Mutating a minibinder against a ribonuclease P protein

The target was the ribonuclease P protein component from Marinicaulis sp.

Target sequence: MALRGRKGVSTPGFLLLARENGENGCDIRFGITVTKKLGNAVKRNRIKRRLRAVCRQILPEHAPPGRDLVLIARQAAYDRNFEALLDDMKGALLRLPQHPK

Starting minibinder sequence: HDEEVILRELRGYSQEELQDFDFEWQSLSGGDYIEVISARMFMREEGNALYLEIIVNYLENGVPRRETFRFLLAEDQ

The two are predicted to dock like this:
């Protein structure tokens, strides 16, 4: 059984990619990708911390259950207003396909 | 628009850049300890579709696991 993601959603701070996780049922899992092109270890750790916080604050209430989500960090995740990042995630989740086609 | 931005940013990475990244992998259901051992990322074409593939080797509560993500990035039809 092949698991397949859907087209992603771009926000100023990250690209959001999603797939159904098959038989994982209700669980929501997330990944955060930060390429070294985005900066040194200090910068990348800050980006990871900020996006992890966004995921932990927004996904429990707003993500559909049974999804794997992967964020691809963009440069703006380093400095973008944190409330704006939260809003970005909320908006991105609304723009994901609600059911596969 | 969003699809073109995603494709341009991902296609702007060389294969070496795609392999040189930090990856964090977590579950919201709680309780589990997850430690990423390695991750690799590829752009794949299959038929009329372009995918981003991420292969993650990790420990879940000390037990080795592997996850393969395939994300559809573009499809001609």
């Amino acid at each position: 059984m092949a698991l397949r993601g859907r087209k992603g959603v771009s926000t100023p701070g990250f690209l959001l990619l999603a797939r159904e996780n098959g038989e994982n049922g209700c669980d929501i899992r997330f990944g955060i990708t930060v390429t070294k092109k985005l900066g040194n270890a200090v910068k990348r750790n800050r980006i990871k911390r900020r996006l992890r916080a966004v995921c932990r604050q927004i996904l429990p209430e707003h993500a559909p259950p049974g999804r794997d989500l992967v964020l691809i960090a963009r440069q703006a995740a380093y400095d973008r207003n944190f409330e704006a990042l939260l809003d970005d995630m909320k908006g991105a989740l609304l723009r994901l396909p609600q059911h596969p086609k | 628009h969003d699809e073109e931005v995603i494709l341009r940013e991902l296609r702007g990475y060389s294969q070496e850049e795609l392999q040189d990244f930090d990856f964090e992998w977590q579950s919201l259901s709680g309780g589990d300890y997850i430690e990423v051992i390695s991750a690799r990322m590829f752009m794949r074409e299959e038929g009329n579709a372009l995918y981003l593939e991420i292969i993650v080797n990790y420990l879940e509560n000390g037990v080795p696991r592997r996850e393969t993500f395939r994300f559809l990035l573009a499809e001609d039809q």

Nothing here was measured in a binding experiment: all structures and outcomes came from a structure prediction model.

The first mutant, Y13I+D22L+R70Q, was predicted to bind much more weakly than the starting design, which remained the baseline. Binder D22 had formed salt bridges with target R44 and K48, and binder Y13 had hydrogen-bonded to target T35, while binder R70 had no consistent partner. The mutant could not be placed reliably on the target. Losing those polar interactions was a plausible cause, but no single mutation could be blamed.

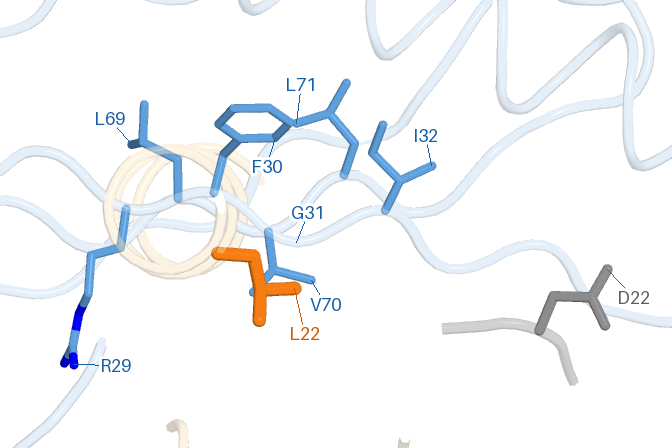
D22L overlaid on the baseline pose, with target R29, F30, I32 and V70; in close-ups the old side chain is gray, the new one orange and target residues blue. Only one of the repeated predictions is pictured each time, with dashes for its possible hydrogen bonds; the discussion ignores those that don't recur across predictions.

L28E left predicted binding about the same and was not kept. In a binder loop, the leucine had rested against target I28, F30, L59 and P60. Glutamate retained the backbone hydrogen bond to target I28, gave up F30 and L59, and formed a salt bridge with target R56. The new charge pair may have offset the lost hydrophobic packing.

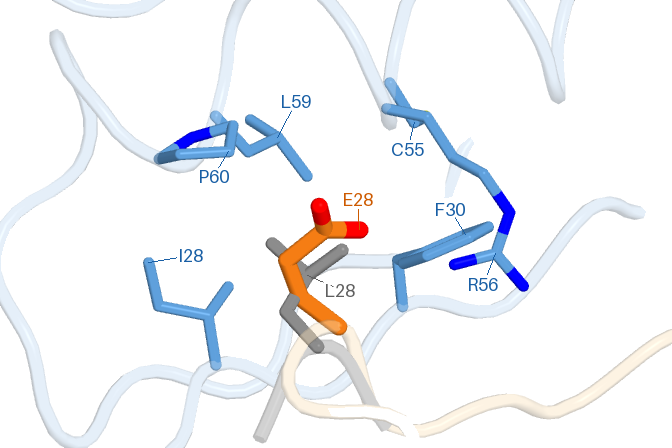
L28E with target I28, F30, R56, L59 and P60.

E9W+Y13M+E24Q was expected to make little difference, so the baseline stood. Binder W9 traded a salt bridge with target R74 for packing against target L15 and I72. Binder M13 still touched target T35 but without a hydrogen bond, and binder Q24 met target R52 through a hydrogen bond instead of a salt bridge. The original interactions seemed replaceable, although gains and losses could have cancelled.

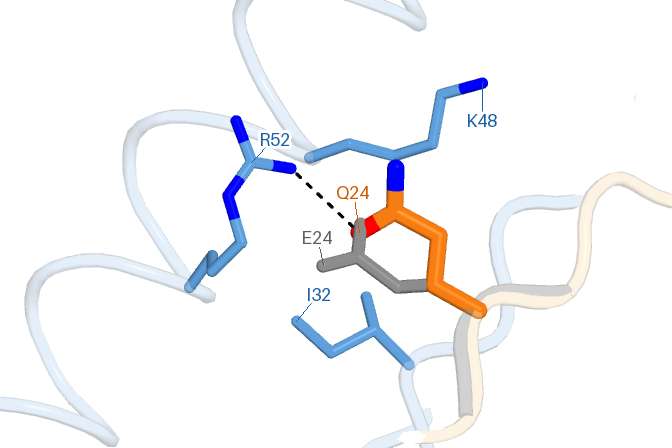
E24Q with target I32, K48 and R52.

D22I on its own was expected to hurt severely and was discarded. The aspartate, in the binder's first strand, had paired its backbone with target V34 while its carboxylate engaged target R44 and K48. With isoleucine, no dependable binding arrangement emerged. A hydrophobic side chain cannot balance those positive charges, which suggested that this site needed an acid and that D22L might have sufficed to spoil the first mutant.

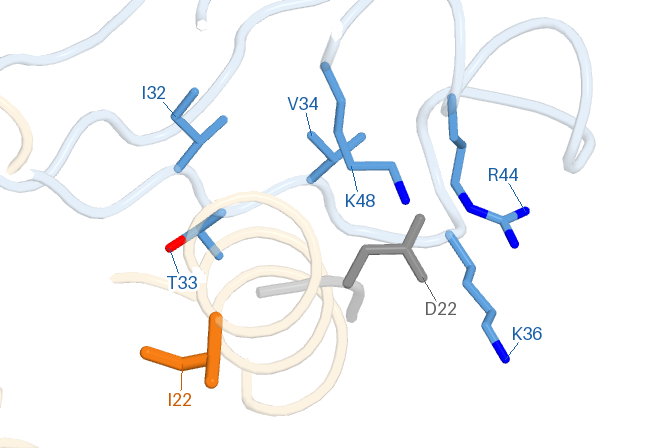
D22I overlaid on the baseline pose, with target V34, K36, R44 and K48.

With D2L, predicted binding hardly moved, and the baseline was retained. Leucine in the binder's first helix lay against target S10, as aspartate had, but lost the salt bridge to target R95. That charge pair apparently mattered much less than those at binder position 22.

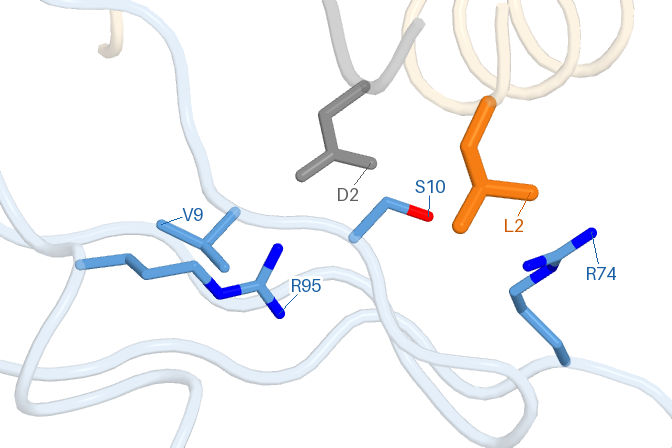
D2L with target V9, S10, R74 and R95.

The S29K mutant was predicted to bind more tightly and became the baseline. Serine in this binder loop had only grazed target D27, whereas lysine packed against it and added a hydrogen bond involving the backbone. A positive side chain may suit this acidic neighbor, though no salt bridge appeared. Farther away, binder D2 gained contacts with target V9 and S10, and binder E9 with target L15, so the benefit may not have been purely local.

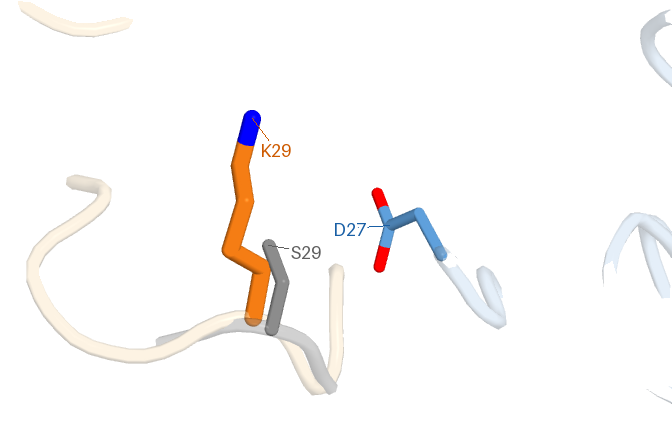
S29K with target D27.

D2K+E17A+K29L was predicted to bind far more weakly than the new baseline and was dropped. Binder K2 lost the salt bridge to target R95 and scarcely reached S10, and nearby binder V5 and I6 lost packing against target residues 8 to 10. Binder A17 lost a faint contact with target T35 and K37, while binder L29 preserved the contacts with target D27. Since leucine had been tolerated at binder position 2, repulsion between lysine and target R95 was a possible cause, but the mutations were not separated.

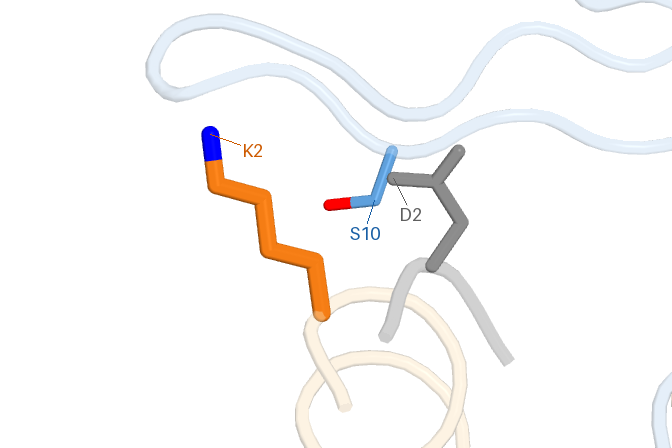
D2K with target S10, the baseline binder overlaid on the mutant's pose.

E9V+W25F+Q26F was expected to help, and all three mutations joined S29K in the baseline. Binder V9 stayed against target L15 but lost the salt bridge to target R74. Binder F25 still touched target R29 and F30, though no longer G31 or D68. Binder F26 kept its backbone pairing and packing with target F30 and exchanged a hydrogen bond to target R56 for packing against R52. An aromatic ring can lie favorably along an arginine, which might explain the gain, but the credit belonged to the set.

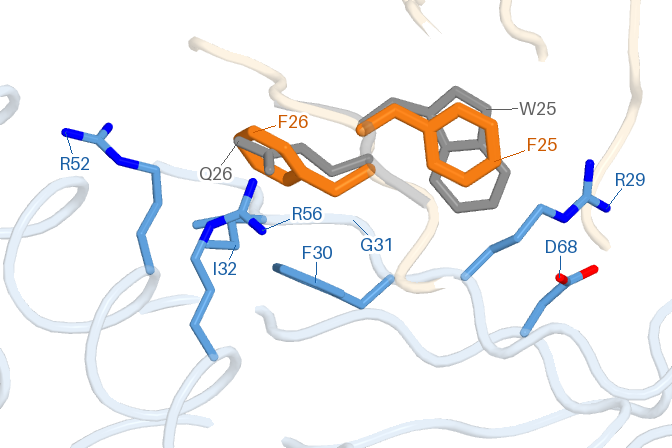
Q26F and W25F with target R29, F30, R52, R56 and D68.

D22E was essentially neutral for predicted binding and was not adopted. Glutamate preserved the backbone bond to target V34 and the salt bridges to target R44 and K48, although some packing there and elsewhere fell away. Set beside D22I, this suggested that negative charge mattered more here than exact side-chain length.

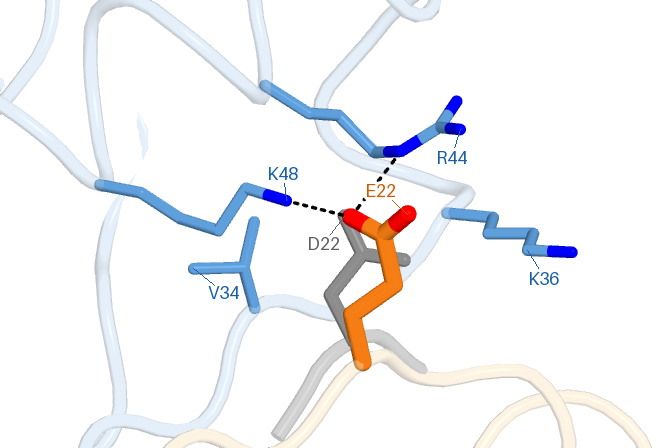
D22E with target V34, K36, R44 and K48.

For L10Y+Y13A+F21Y, the prediction was much weaker binding, and the baseline stayed. Binder Y10 lost the leucine's contact with target L15, and binder A13 no longer reached target T35 or K37. Binder Y21 still lay against target T33 and T35. The binder also shifted, and its D2 lost contacts with target V9, S10 and R95. Extra bulk at binder position 10 or lost bulk at 13 may have unseated the first helix.

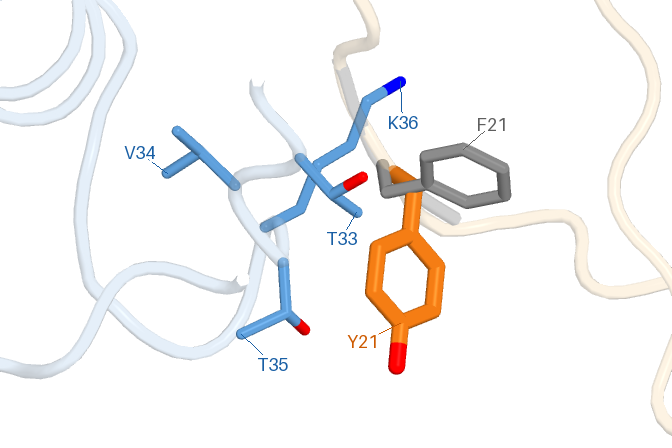
F21Y with target T33, V34, T35 and K36.

V5E was expected neither to help nor to hurt, and it was left out. Glutamate kept the valine's contact with target S10 and added a salt bridge to target R74. However, binder R8 now sat near that same positive arginine, and binder D2 lost a hydrogen bond to target S10. These costs may have cancelled the new attraction.

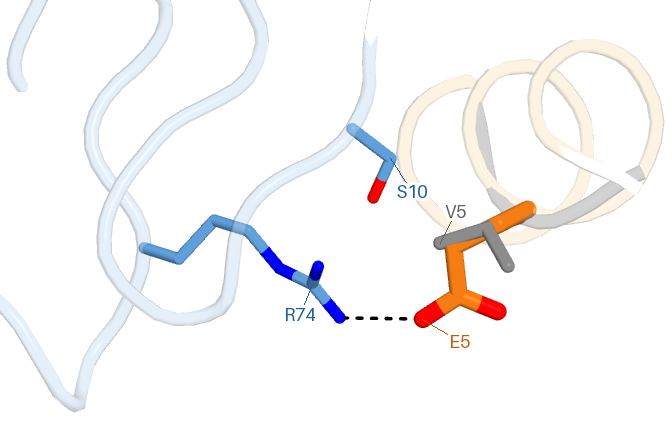
V5E with target S10 and R74.

The D22G+S27M+F69H mutant was predicted to bind much more weakly and was set aside. Binder G22 kept the backbone bond to target V34 but had no side chain to offer target R44 and K48. Binder M27 replaced a hydrogen bond to target D27 with packing against target D27 and R29, and binder H69 touched target R19 but lost D68. The missing acid was the likeliest cause given the earlier mutants, though the other mutations may have contributed.

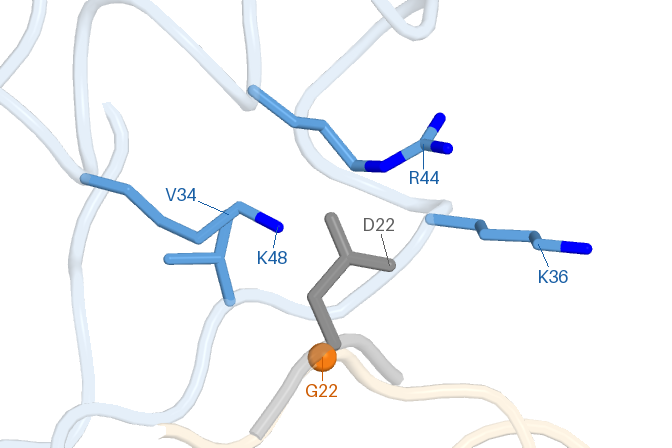
D22G with target V34, K36, R44 and K48.

V5E+D20E+D22E came out about level with the baseline in predicted binding and did not replace it. Binder E5 again paired with target R74, with binder R8 close by, and binder E22 maintained the salt bridges to target R44 and K48. Binder E20 kept its backbone bond to target K36 but lost the salt bridge. Once more, a mutant that left an acid at binder position 22 could tolerate its greater length.

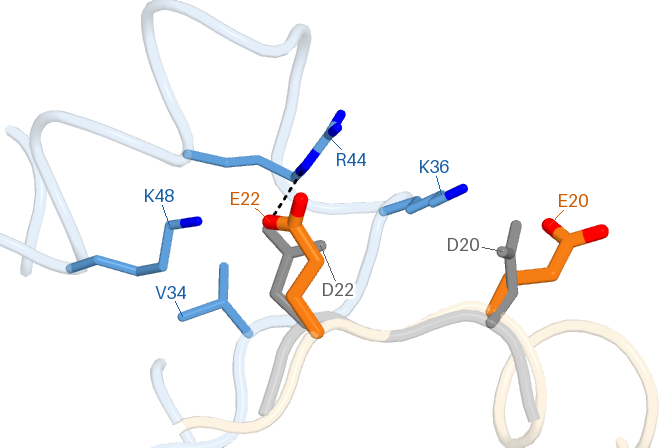
D22E and D20E with target V34, K36, R44 and K48.

E17R+M41F+I54L was expected to hurt greatly and was not carried forward. In the baseline, binder E17 had formed a salt bridge with target K37; arginine, carrying the same charge as that lysine, made no lasting contact. Binder Y13 also lost its hold on target T35 and K37 and instead met target I72 and A73. Binder F41 added target I72 to its contact with T33, and binder L54 stayed against target V70. Either the charge reversal or crowding by the new ring could have disturbed this region.

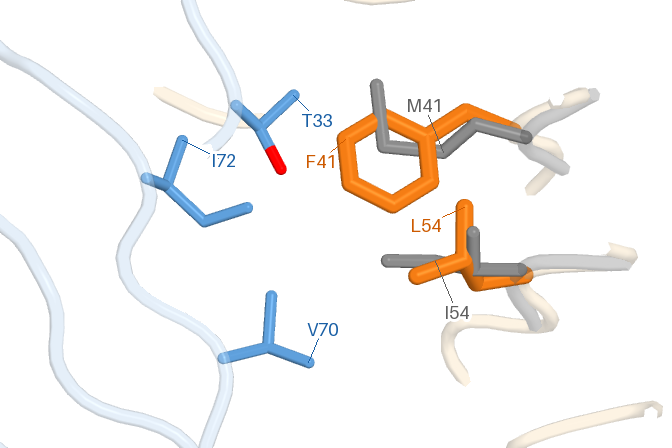
M41F and I54L with target T33, V70 and I72.

Combining I6K+L52K+E75G gave far weaker predicted binding, leaving the baseline in place. Binder I6 had nestled against target G8, V9 and L15, and binder L52 against target L17, while binder E75 had only brushed target K7. The model found no trustworthy placement for the mutant, so its contacts could not be read. Putting lysines into hydrophobic contacts on an already basic target was probably costly.

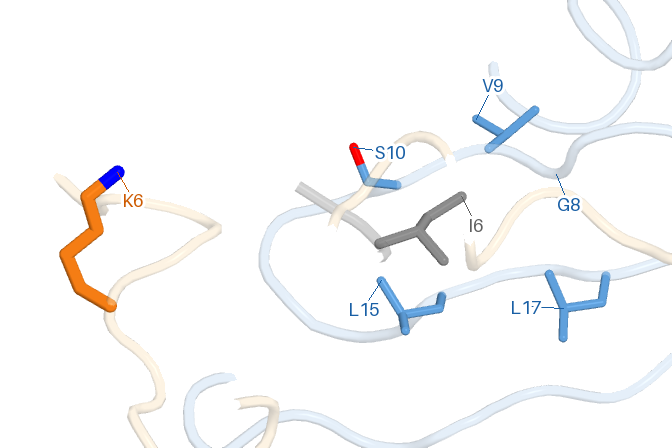
I6K overlaid on the baseline pose, with target G8, V9, S10, L15 and L17.

E17D+E24Q+R70M had no appreciable effect on predicted binding and was not kept. Binder D17 preserved the salt bridge to target K37, and binder Q24 again hydrogen-bonded to target R52 while holding its backbone pairing with target I32. Binder M70 gained packing against target R4 and a backbone bond to target G5, but binder L52 and I54 lost touch with target L17 and V70, perhaps evening the balance.

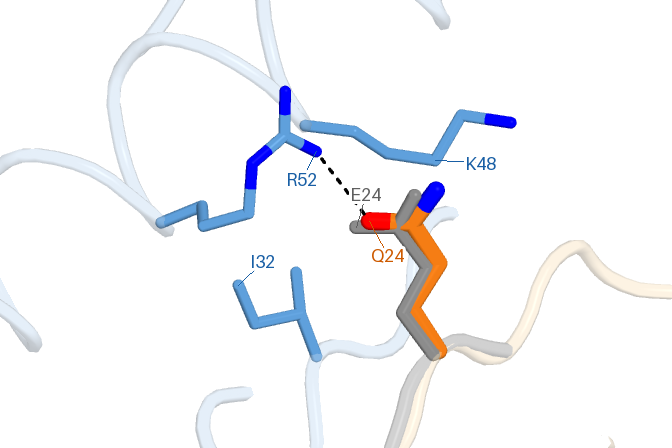
E24Q with target I32, K48 and R52.

The D76E mutant was predicted to bind about as tightly as the baseline, which was retained. Neither acid, in a loop near the binder's C terminus, made a persistent contact with the target, so the extra length presumably had nothing to act on.

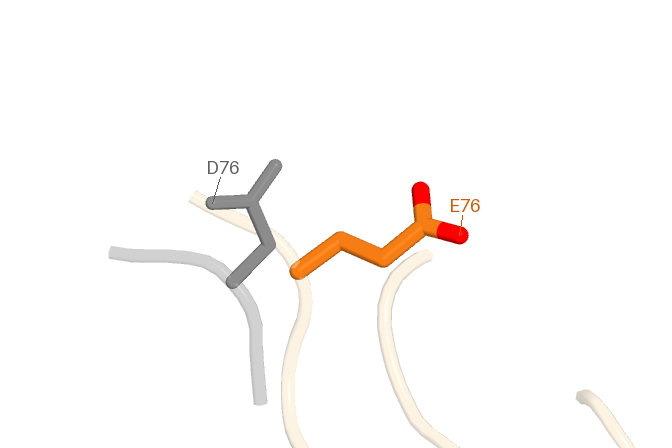
D76E, with no target residue near enough to be drawn.

D20E alone left expected binding practically unchanged and was not adopted. Glutamate kept the backbone hydrogen bond and packing with target K36 but lost the salt bridge, as it had in combination. That charge pair therefore seemed dispensable.

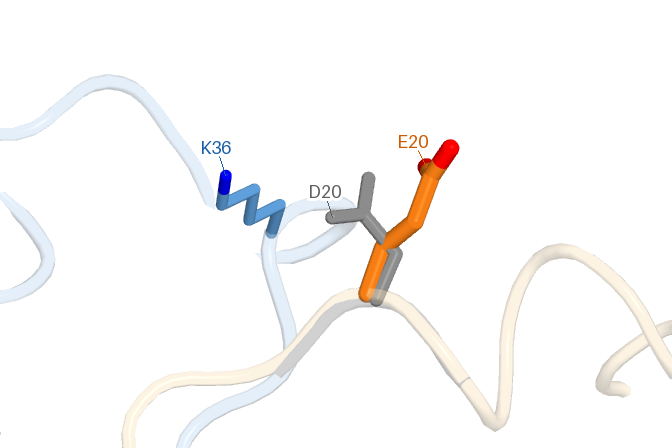
D20E with target K36.

The best design overall was the starting minibinder with E9V+W25F+Q26F+S29K. It was predicted to bind much more tightly than the start, and its interface was modelled with confidence.

Final sequence: HDEEVILRVLRGYSQEELQDFDFEFFSLKGGDYIEVISARMFMREEGNALYLEIIVNYLENGVPRRETFRFLLAEDQ

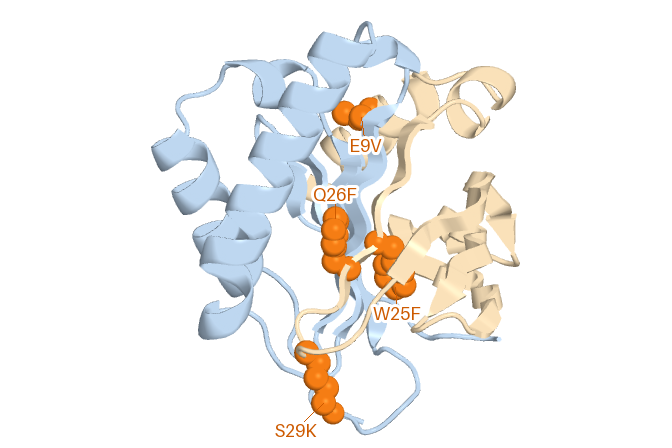
The whole final complex, with the target pale blue, the binder pale orange and the side chains changed by E9V, W25F, Q26F and S29K as orange spheres.

Taken together, the predictions favored a binder whose residues 20 to 28 paired backbone to backbone with the target between K36 and I28. The clearest side-chain requirement was an acid at binder position 22, either aspartate or glutamate, facing target R44 and K48. Along the same strand, binder F21 and F23 covered target G31, T33 and T35. Phenylalanines at binder positions 25 and 26, beside target R29, F30 and R52, were favored as a set with binder V9, and lysine at binder position 29, next to target D27, was favored on its own.

Around that strand, the best design placed hydrophobic binder residues I6, L10, L52, I54 and F71 against the patch formed by target L15, L17 and V70. The predictions were also consistent with a preference for a large side chain at binder position 13, near target T35, and an acid at binder position 17, near target K37, although that evidence came only from combined mutations.

Above all, the predictions argued against removing the acid at binder position 22. Less certainly, they disfavored positive charges at binder positions 2, 6, 17 and 52. Salt bridges from binder positions 2, 9, 20 and 24 could be given up, and new ones from positions 5 and 28 brought no predicted gain, so even on this strongly basic target the value of a negative charge depended on where it sat.